# Reading a nanobody interface on a biotin carrier domain, one change at a time

The target is the biotin carboxyl carrier protein subunit of acetyl-CoA carboxylase, from Gammaproteobacteria; the sequence here may be one domain of it. The binder is a nanobody, a single antibody domain that meets its target mainly through three loops, CDR1, CDR2 and CDR3. Residues are numbered in order along each chain.

Target sequence: QHDIESHIAGNLWQVSVAEGTRVEAGDVLVILESMKMEIPLTAPVAGVVKEVRAQPGSPVRAGQRVVVIEEV

Starting binder sequence: DVQLVESGGGVVQPGGSLRLSCVASGYTSSIIITGWYRQAPGKEREKVAHIFDDGRTRYADSAKGRFTISRDESKNTVYLQMNSLRPEDTAAYYCRALSRRGAREYWGQGTLVTVSS

This is the structural model for those sequences.
């Protein structure tokens, strides 16, 4: 199981996956915004999305868990 | 792969309007962001506007109130309506798409916009 954390404080612009979405390593999970820059957070491994813990437009903190992936 | 083709650039007088088009082809269903960037001579490329696959839009401060990004899903086309054009808007305008798959980025070849009296 992999907890995907934001490495920055900022805003969550887009959630690109839902619970049950199958992803490959490198696929975009969410798009963050910090200082008007688009910052994709990507899957580190292939797996299935187990949780999505953020809403588009909400702020995020550095270290905040936004997606959980179960590795397959 | 995704291919992007821009059109609609040209020469206009200050205060004029242009509509740019970006037609996408290929595996377009994976695109999550489409947007417009521009690069004026001697300057770095800058974001102008983008549209998410759910229809939400974002604009650079320089574009707010004058430019509108929109999408026609039936034509796989994203538009940039540019009104009240100024000489400072002179640039090559590029369409960019981001795919969810592998975070792949695609760029068009650009279309030139010149605003001069």
């Amino acid at each position: 199981q992999h907890d995907i954390e934001s490495h920055i404080a900022g805003n969550l612009w887009q959630v690109s996956v839902a619970e049950g979405t199958r992803v490959e390593a490198g696929d975009v999970l969410v798009i963050l915004e910090s200082m008007k820059m688009e910052i994709p957070l990507t899957a580190p491994v292939a797996g299935v999305v187990k949780e999505v813990r953020a809403q588009p437009g909400s702020p995020v903190r550095a270290g905040q868990r936004v997606v959980v992936i179960e590795e397959v | 792969d995704v291919q992007l083709v821009e059109s609609g650039g040209g020469v206009v007088q200050p205060g004029g309007s242009l509509r740019l088009s970006c037609v996408a082809s290929g595996y377009t269903s994976s695109i999550i962001i489409t947007g417009w960037y521009r690069q004026a001579p001697g300057k770095e490329r800058e974001k102008v506007a983008h549209i998410f696959d759910d229809g939400r839009t974002r604009y650079a401060d320089s574009a707010k109130g004058r430019f509108t990004i929109s999408r026609d899903e039936s034509k796989n086309t994203v538009y940039l309506q540019m009104n009240s054009l100024r000489p400072e808007d002179t640039a090559a305008y590029y369409c960019r798409a981001l795919s969810r798959r592998g975070a792949r980025e695609y760029w068009g070849q650009g279309t030139l916009v010149t605003v001069s009296s």

Both the structures and the binding outcomes below were computed from models of the two proteins together; nothing was measured in a laboratory.

## The site and the starting contacts

The modelled site mixes greasy and charged patches. The target's Trp13 and Gln14 sat under the binder's CDR2, where Phe52 packed on both, Asp53 hydrogen-bonded to Gln14, and Arg56 reached the backbone of Trp13. The target's Val28 and Ile31 met Ile32 and Ile33 of CDR1. Two acidic target residues, Asp27 and Glu38, paired with Arg100 and Arg96 of CDR3, while the binder's Asp61 formed a salt bridge with the target's Lys36. That lysine belongs to the motif that carries biotin in this protein family.

Each step below made one or two changes to the baseline, meaning the best design so far.

## The CDR3 tip and the CDR2 turn

The first step put leucine in place of Gly102, in CDR3. Glycine has no side chain, and here its backbone hydrogen-bonded to the target's Asp27. Swapping in leucine was predicted to leave the nanobody a weaker binder of the target, so the starting design remained the baseline. The model gave no dependable placement for the leucine, so its contacts can't be read. One plausible reason is that a nonpolar side chain suits a spot beside a charged aspartate poorly.

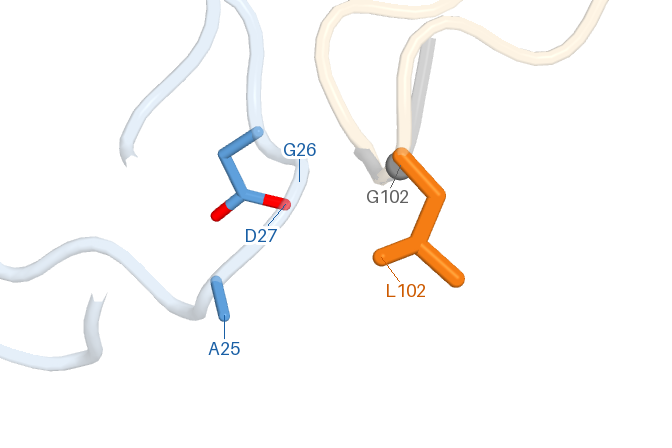
Leucine in place of Gly102, with the old side chain in gray, the new one in orange and the target's Ala25, Gly26 and Asp27 in blue. Each close-up shows one of several predicted models, with close polar atoms joined by dashes; a bond that most other predictions lack is treated as absent in the text.

The next step moved to CDR2, with glutamate in place of Asp54. The aspartate had no steady contact with the target. The predicted verdict on glutamate was improved binding, and the change was carried forward. The new side chain made a light contact with the target's Gln14. Glutamate keeps the negative charge but is longer, which probably helped it reach the target.

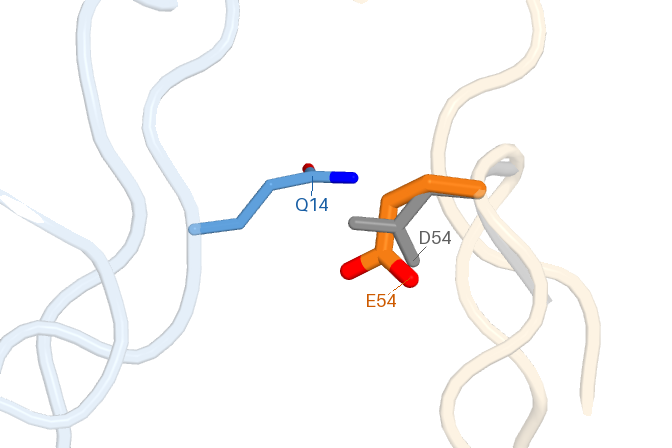
Glutamate in place of Asp54, near the target's Gln14.

## The greasy center and its charged rim

Valine in place of Ile33 came next. This CDR1 isoleucine packed against the target's Ile31 and Glu38. The valine variant's predicted binding fell far below the baseline, which stayed as it was. Valine still met the same two residues, but only lightly. It is the smaller of the two side chains, so it likely covered less of the greasy surface.

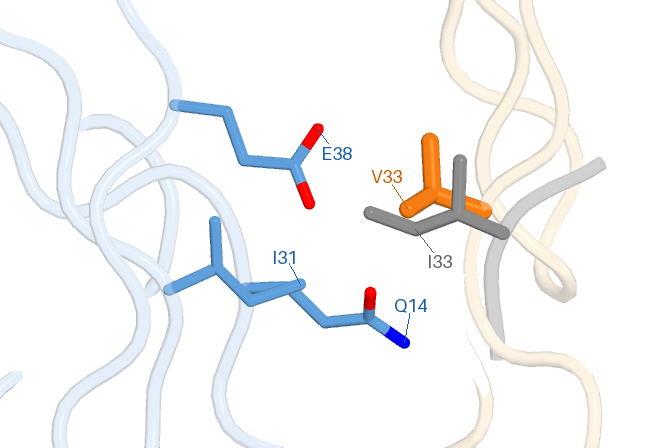
Valine in place of Ile33, with the target's Gln14, Ile31 and Glu38.

The following step put aspartate in place of Arg100, in CDR3. The arginine was busy: it packed on the target's Ser16 and Val28, formed a salt bridge with Asp27, and shared a backbone-to-backbone hydrogen bond with Val28. With aspartate there, predicted binding went down sharply, and the change was dropped. The variant had no trustworthy modelled pose. Charge offers a likely reason, since aspartate would set a negative group near the target's own Asp27 where a positive one had been.

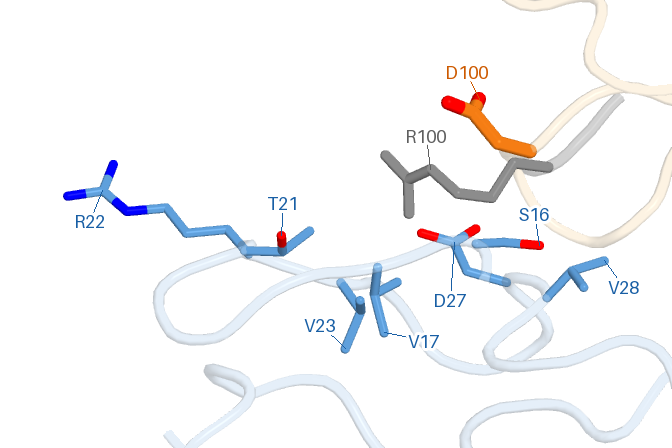
Aspartate in place of Arg100, laid onto the earlier design's pose, with the target's Ser16, Val17, Thr21, Arg22, Val23, Asp27 and Val28.

Phenylalanine in place of Leu98 tested another CDR3 position. The leucine made only light contact with the target's Ile31 and Glu38. For the binder in complex with the target, phenylalanine was predicted to be a strongly affinity-reducing change, and the baseline did not move. The model could not place the new ring with confidence, so there are no contacts to explain the result. Phenylalanine is bulkier than leucine, and the space here may not suit it.

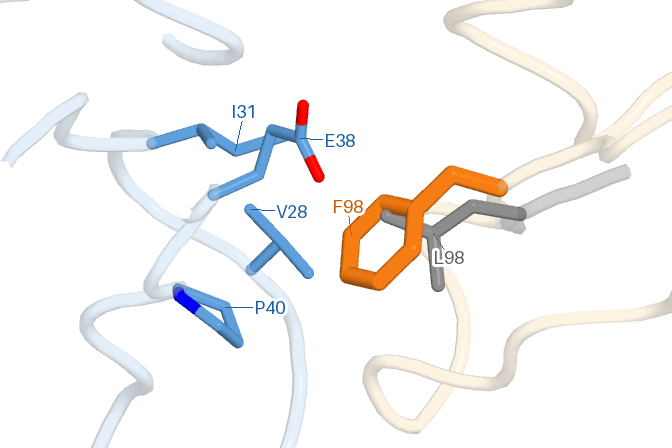
Phenylalanine in place of Leu98, with the target's Val28, Ile31, Glu38 and Pro40.

## CDR2 over Trp13 and Gln14, with a return to CDR1

Two CDR2 changes then arrived together: asparagine in place of Asp53 and asparagine in place of Arg56. Asp53 hydrogen-bonded to the target's Gln14, and Arg56 hydrogen-bonded to the backbone of the target's Trp13. Against the target, the pair was predicted to have about no effect, and it was not carried forward. Asn53 kept the bond to Gln14, while Asn56 had no steady contact, perhaps because it is shorter than arginine. With two changes at once, a gain at one position could have hidden a loss at the other.

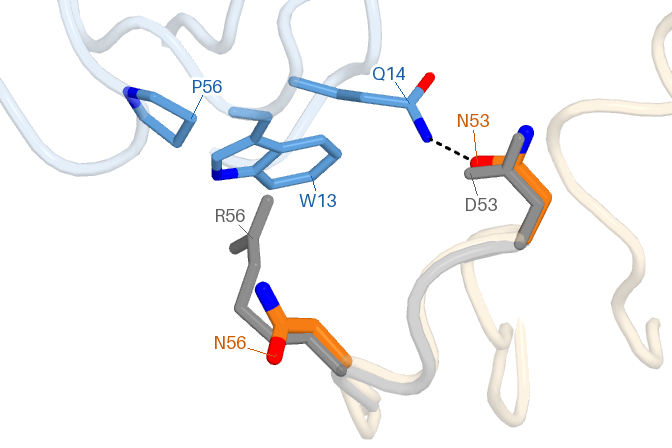
Asparagine in place of both Asp53 and Arg56, with the target's Trp13, Gln14 and Pro56.

Another pair combined glutamate in place of Ile32, in CDR1, with leucine in place of Gly102. Ile32 packed on the target's Val28 and Ile31, and Gly102 made its backbone hydrogen bond to Asp27. Swapping in both was predicted to leave the nanobody a far weaker binder, and neither was kept. No reliable pose emerged for either new residue. A charged glutamate facing two greasy target residues is a likely problem, but leucine at 102 had already looked unfavorable alone, so the loss can't be assigned to one change.

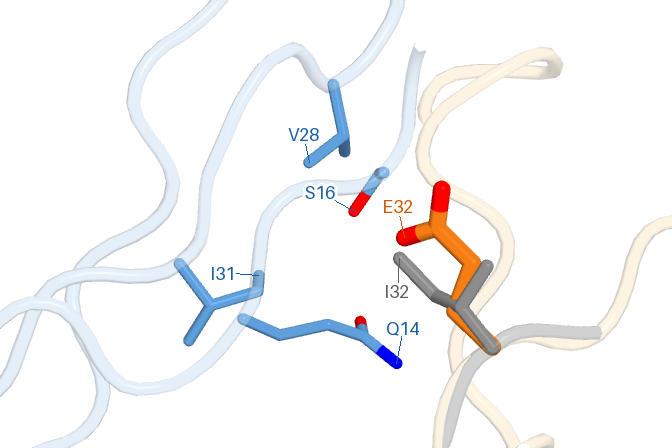
Glutamate in place of Ile32, laid onto the earlier design's pose, with the target's Gln14, Ser16, Val28 and Ile31.

Asparagine in place of Asp53 was then tried alone. The aspartate's contact was the hydrogen bond to the target's Gln14. The predicted verdict on asparagine was improved binding, and it joined the baseline. Asn53 made the same hydrogen bond, so the contacts don't explain the gain. The comparison with the earlier pair is useful, though: both were judged against the same baseline, which suggests that losing Arg56 had cost about what Asn53 gained.

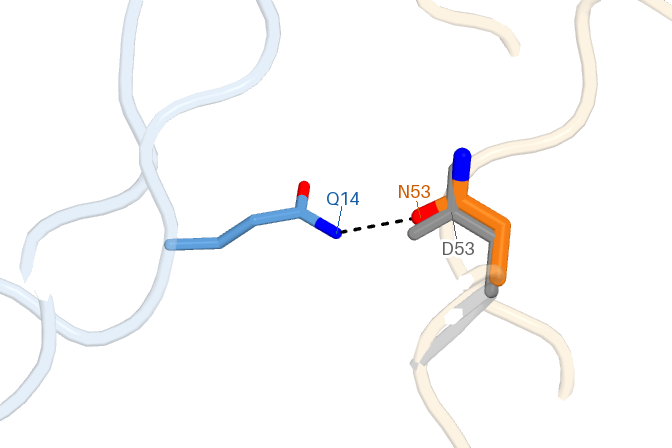
Asparagine in place of Asp53, near the target's Gln14.

The next step paired serine in place of Glu54 with tyrosine in place of Arg56. In the current baseline, Glu54 hydrogen-bonded to the target's Gln14, and Arg56 still held the backbone of Trp13. The double variant's predicted binding fell far short of the baseline, and both changes were set aside. Ser54 only brushed Gln14, while Tyr56 packed on Trp13 in place of the arginine's hydrogen bond. Elsewhere, Ile33 lost its packing on the target's Glu38, and Arg100 lost its packing on Val17. Serine is short and uncharged, which may explain the weaker contact at 54, but the two effects can't be separated.

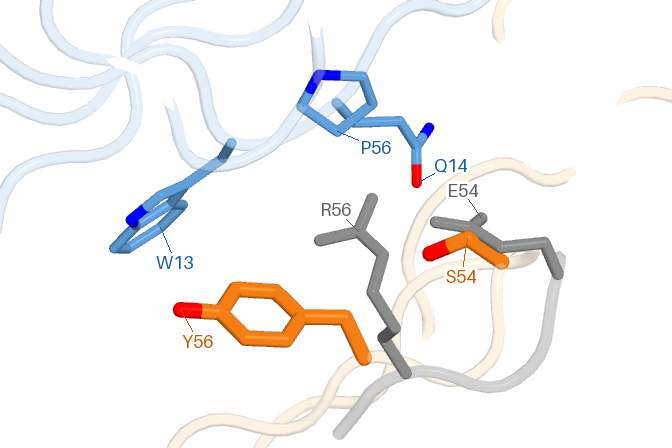
Serine in place of Glu54 and tyrosine in place of Arg56, with the target's Trp13, Gln14 and Pro56.

Asparagine in place of Glu54 looked at that position alone, where the glutamate hydrogen-bonded to the target's Gln14. With asparagine, predicted binding went down by a large margin, and glutamate stayed. Asn54 made only slight contact with Trp13 and Gln14. The surroundings shifted too: the binder's Lys47 gained a salt bridge with the target's Glu38, but Asp61 lost its salt bridge with Lys36, and His50 lost its packing on Trp13. Asparagine is both shorter than glutamate and uncharged, and either difference may matter.

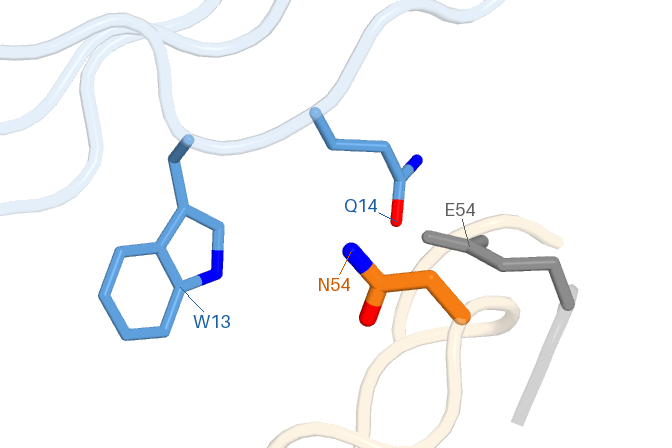
Asparagine in place of Glu54, with the target's Trp13 and Gln14.

Asparagine in place of Arg58 followed, at the far end of CDR2. The arginine packed on the target's Trp13. For the complex, this was predicted to be a roughly affinity-neutral change, and the baseline kept its arginine. Asn58 also packed on Trp13, so the similar result fits the similar contact. Arginine's charge did not appear to be essential here.

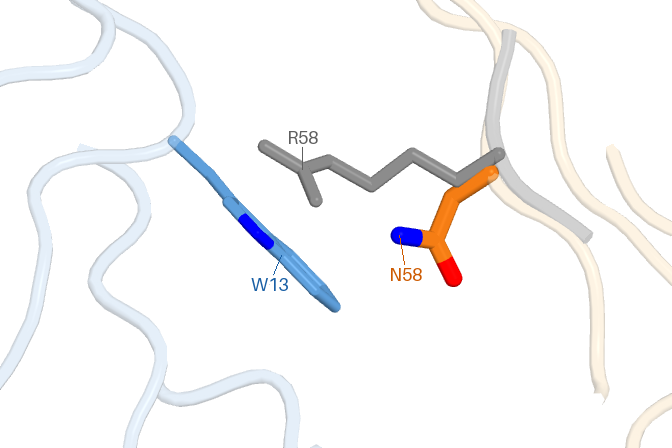
Asparagine in place of Arg58, with the target's Trp13.

Next came arginine in place of Asn53 together with isoleucine in place of Arg58. Asn53 hydrogen-bonded to the target's Gln14, and Arg58 packed on Trp13. Against the target, this pair was predicted to be highly unfavorable, and it was dropped. Arg53 kept only a faint contact with Gln14, while Ile58 still packed on Trp13. Arg100 also lost its packing on the target's Val17, though Lys47 gained a hydrogen bond to the backbone of Lys36. The long, charged arginine may fit poorly where the compact asparagine sat, but the pairing leaves that unproven.

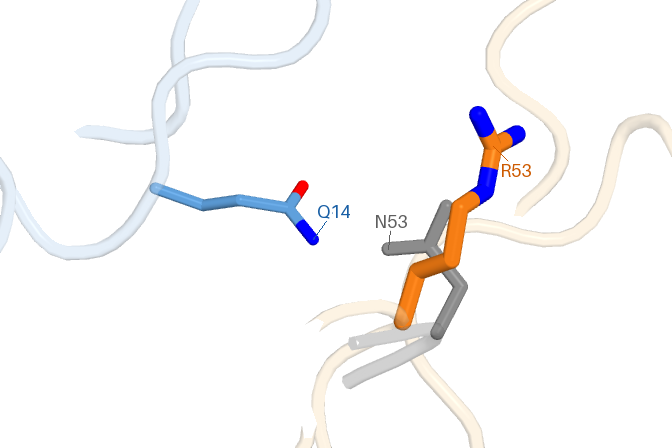
Arginine in place of Asn53, near the target's Gln14.

## Leu98 and Ile32 beside the target's greasy patch

Valine in place of Leu98 returned to CDR3. The leucine now lightly touched the target's Ile31, Glu38 and Pro40. Swapping in valine was predicted to leave the nanobody a much weaker binder, so leucine remained. Val98 kept only a light contact with Glu38, and Ile33 lost its packing on that same residue. Valine is smaller than leucine and probably left part of the greasy surface uncovered.

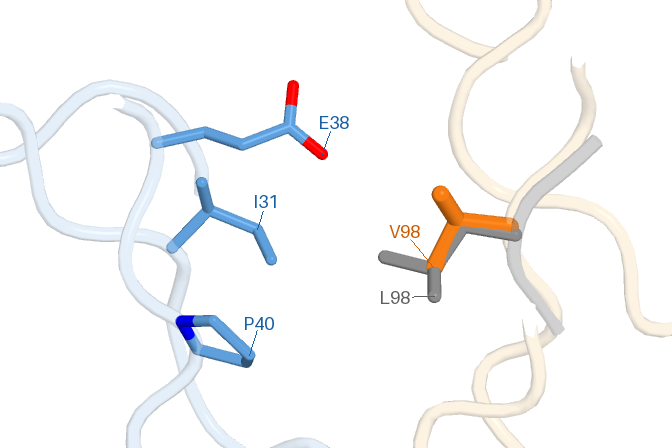
Valine in place of Leu98, with the target's Ile31, Glu38 and Pro40.

A double change then put aspartate in place of Ile32 and isoleucine in place of Leu98. Ile32 packed on the target's Val28 and Ile31, and Leu98 lightly touched Ile31, Glu38 and Pro40. The predicted verdict was severely reduced binding, and the baseline stood. Neither new residue had a pose worth interpreting. A charged aspartate is a likely poor match for Val28 and Ile31, though the isoleucine may also have contributed.

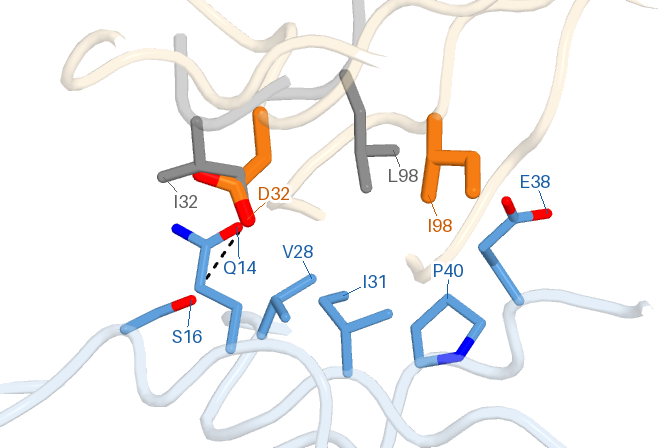
Aspartate in place of Ile32 and isoleucine in place of Leu98, with the target's Gln14, Ser16, Val28, Ile31, Glu38 and Pro40.

## Position 58 and the CDR3 tip

The next pair joined tyrosine in place of Arg58 with arginine in place of Gly102. Arg58 packed on the target's Trp13, and Gly102 gave a backbone hydrogen bond to Asp27. The double variant was predicted to outperform the baseline, and both changes were carried forward. Tyr58 packed on Trp13. Arg102 kept the backbone bond to Asp27, and its side chain added a hydrogen bond to the backbone of Ala25. The binder's Lys47 also gained a salt bridge with the target's Glu38. Added polar contacts may have helped, but the gain belongs to the pair.

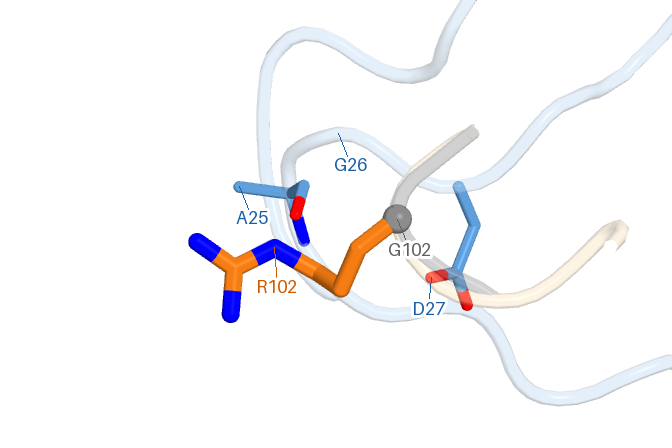
Arginine in place of Gly102, with the target's Ala25, Gly26 and Asp27.

Phenylalanine in place of Leu98 was tried again on this new baseline, where the leucine still made light contact with the target's Ile31, Glu38 and Pro40. Predicted binding went down, and leucine was retained. This time the ring had a readable pose, packing on Val28, Ile31 and Pro40. The salt bridge between the binder's Lys47 and the target's Glu38 disappeared, however. More greasy contact evidently did not make up for whatever was lost, and the bulk of the ring may have disturbed its neighbors.

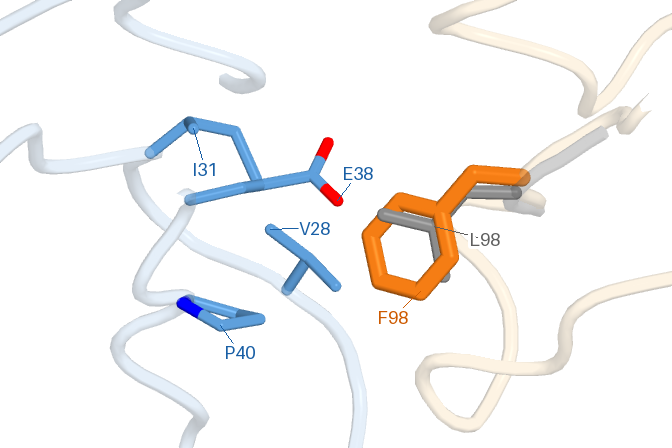
Phenylalanine in place of Leu98 on the later baseline, with the target's Val28, Ile31, Glu38 and Pro40.

Lysine in place of Tyr58 followed. The tyrosine packed on the target's Trp13. In the complex, lysine was predicted to be an affinity-reducing change, and it was not kept. Lys58 still packed on Trp13, but the Lys47 salt bridge with Glu38 was again missing. Lysine has no aromatic ring to offer the tryptophan, which may be part of the reason.

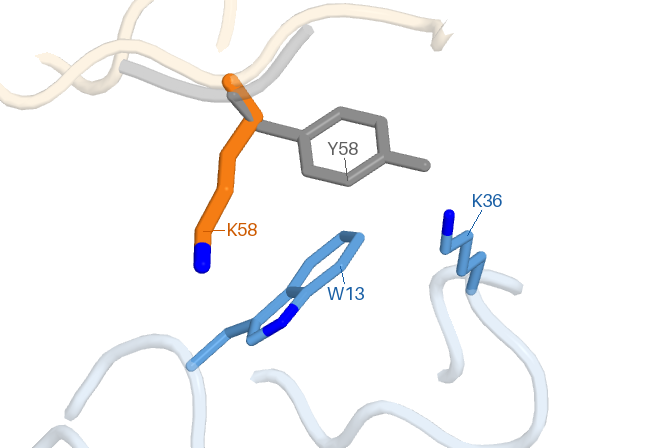
Lysine in place of Tyr58, with the target's Trp13 and Lys36.

Two CDR3 changes then came together: phenylalanine in place of Arg100 and glutamine in place of Arg102. Arg100 packed on the target's Ser16, Val17 and Val28, with a salt bridge to Asp27 and a backbone-to-backbone bond with Val28. Arg102 hydrogen-bonded to the backbone of Ala25 through its side chain and to Asp27 through its own backbone. Against the target, the pair was predicted to be unfavorable, and both arginines stayed. Phe100 kept only the backbone bond with Val28. Gln102 packed on Gly26 and kept the backbone bond to Asp27, but lost the one to Ala25. The neighboring Arg101 gained a salt bridge with Asp27, which apparently did not compensate. Phenylalanine cannot replace arginine's charge, a likely part of the loss.

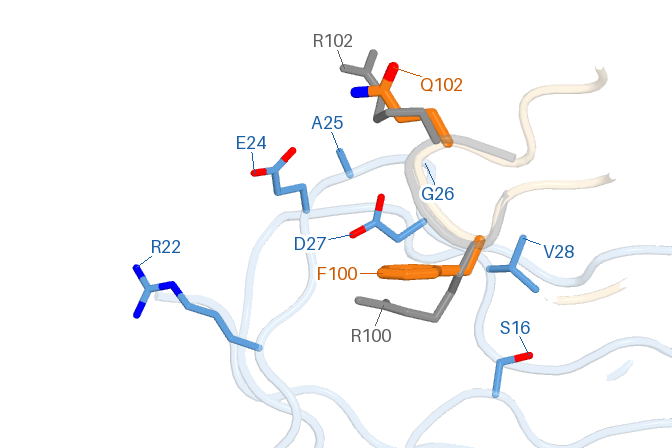
Phenylalanine in place of Arg100 and glutamine in place of Arg102, with the target's Ser16, Arg22, Glu24, Ala25, Gly26, Asp27 and Val28.

Serine in place of Arg101 was tested next. The arginine only lightly touched the target's Asp27. Swapping in serine was predicted to leave the nanobody about as good a binder as before, so the baseline was left unchanged. Ser101 touched Asp27 just as lightly, which fits a position that contributes little in this pose.

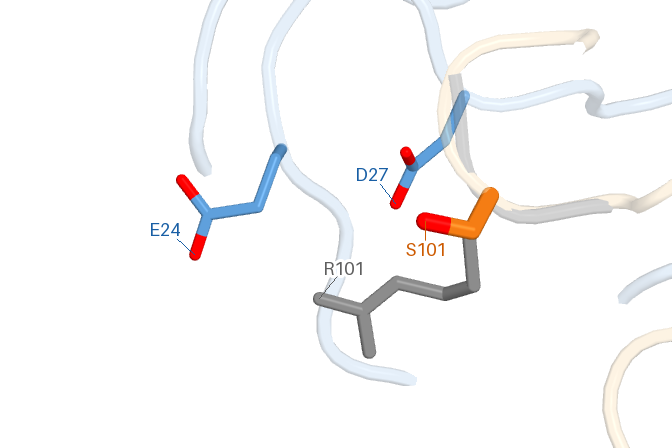
Serine in place of Arg101, with the target's Glu24 and Asp27.

## The final design

That was the last step. The best design was the one that combined glutamate at 54, asparagine at 53, tyrosine at 58 and arginine at 102. It was predicted to bind far better than the start, and its modelled interface was confident.

Final binder sequence: DVQLVESGGGVVQPGGSLRLSCVASGYTSSIIITGWYRQAPGKEREKVAHIFNEGRTYYADSAKGRFTISRDESKNTVYLQMNSLRPEDTAAYYCRALSRRRAREYWGQGTLVTVSS

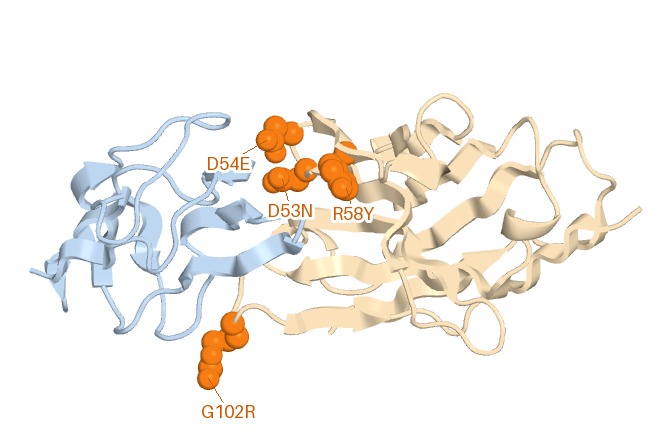
The whole final complex, with the target in pale blue, the binder in pale orange and the side chains that differ from the start shown as orange spheres.

## What this target wants from a binder

The predictions favor a greasy center. Facing the target's Val28 and Ile31, position 32 appears to want a nonpolar side chain; both acidic replacements came with large predicted losses, though each was paired with another change. Position 33 favored isoleucine over the smaller valine. Position 98 favored leucine: valine and phenylalanine each fared worse alone, and isoleucine did so in a pair. Extra contact there was no guarantee of better predicted binding.

Around that center, charge should complement the target. Arginine at 100 suits Asp27, and aspartate there was strongly disfavored. Phenylalanine also lost the salt bridge, though it was tested alongside a second change. Arg96 and Lys47 can pair with Glu38, and Asp61 with Lys36, but none of these three was itself varied.

Over Trp13 and Gln14, the predictions favor glutamate at 54, with both length and negative charge, and asparagine at 53. Arginine at 56 seems worth keeping for its bond to the Trp13 backbone. Position 58 was more tolerant: asparagine matched arginine, while tyrosine did better than lysine.

At the CDR3 tip, leucine at 102 is best avoided. Arginine there looks promising, but its benefit was never separated from that of Tyr58. Position 101 seems free to vary, at least between arginine and serine.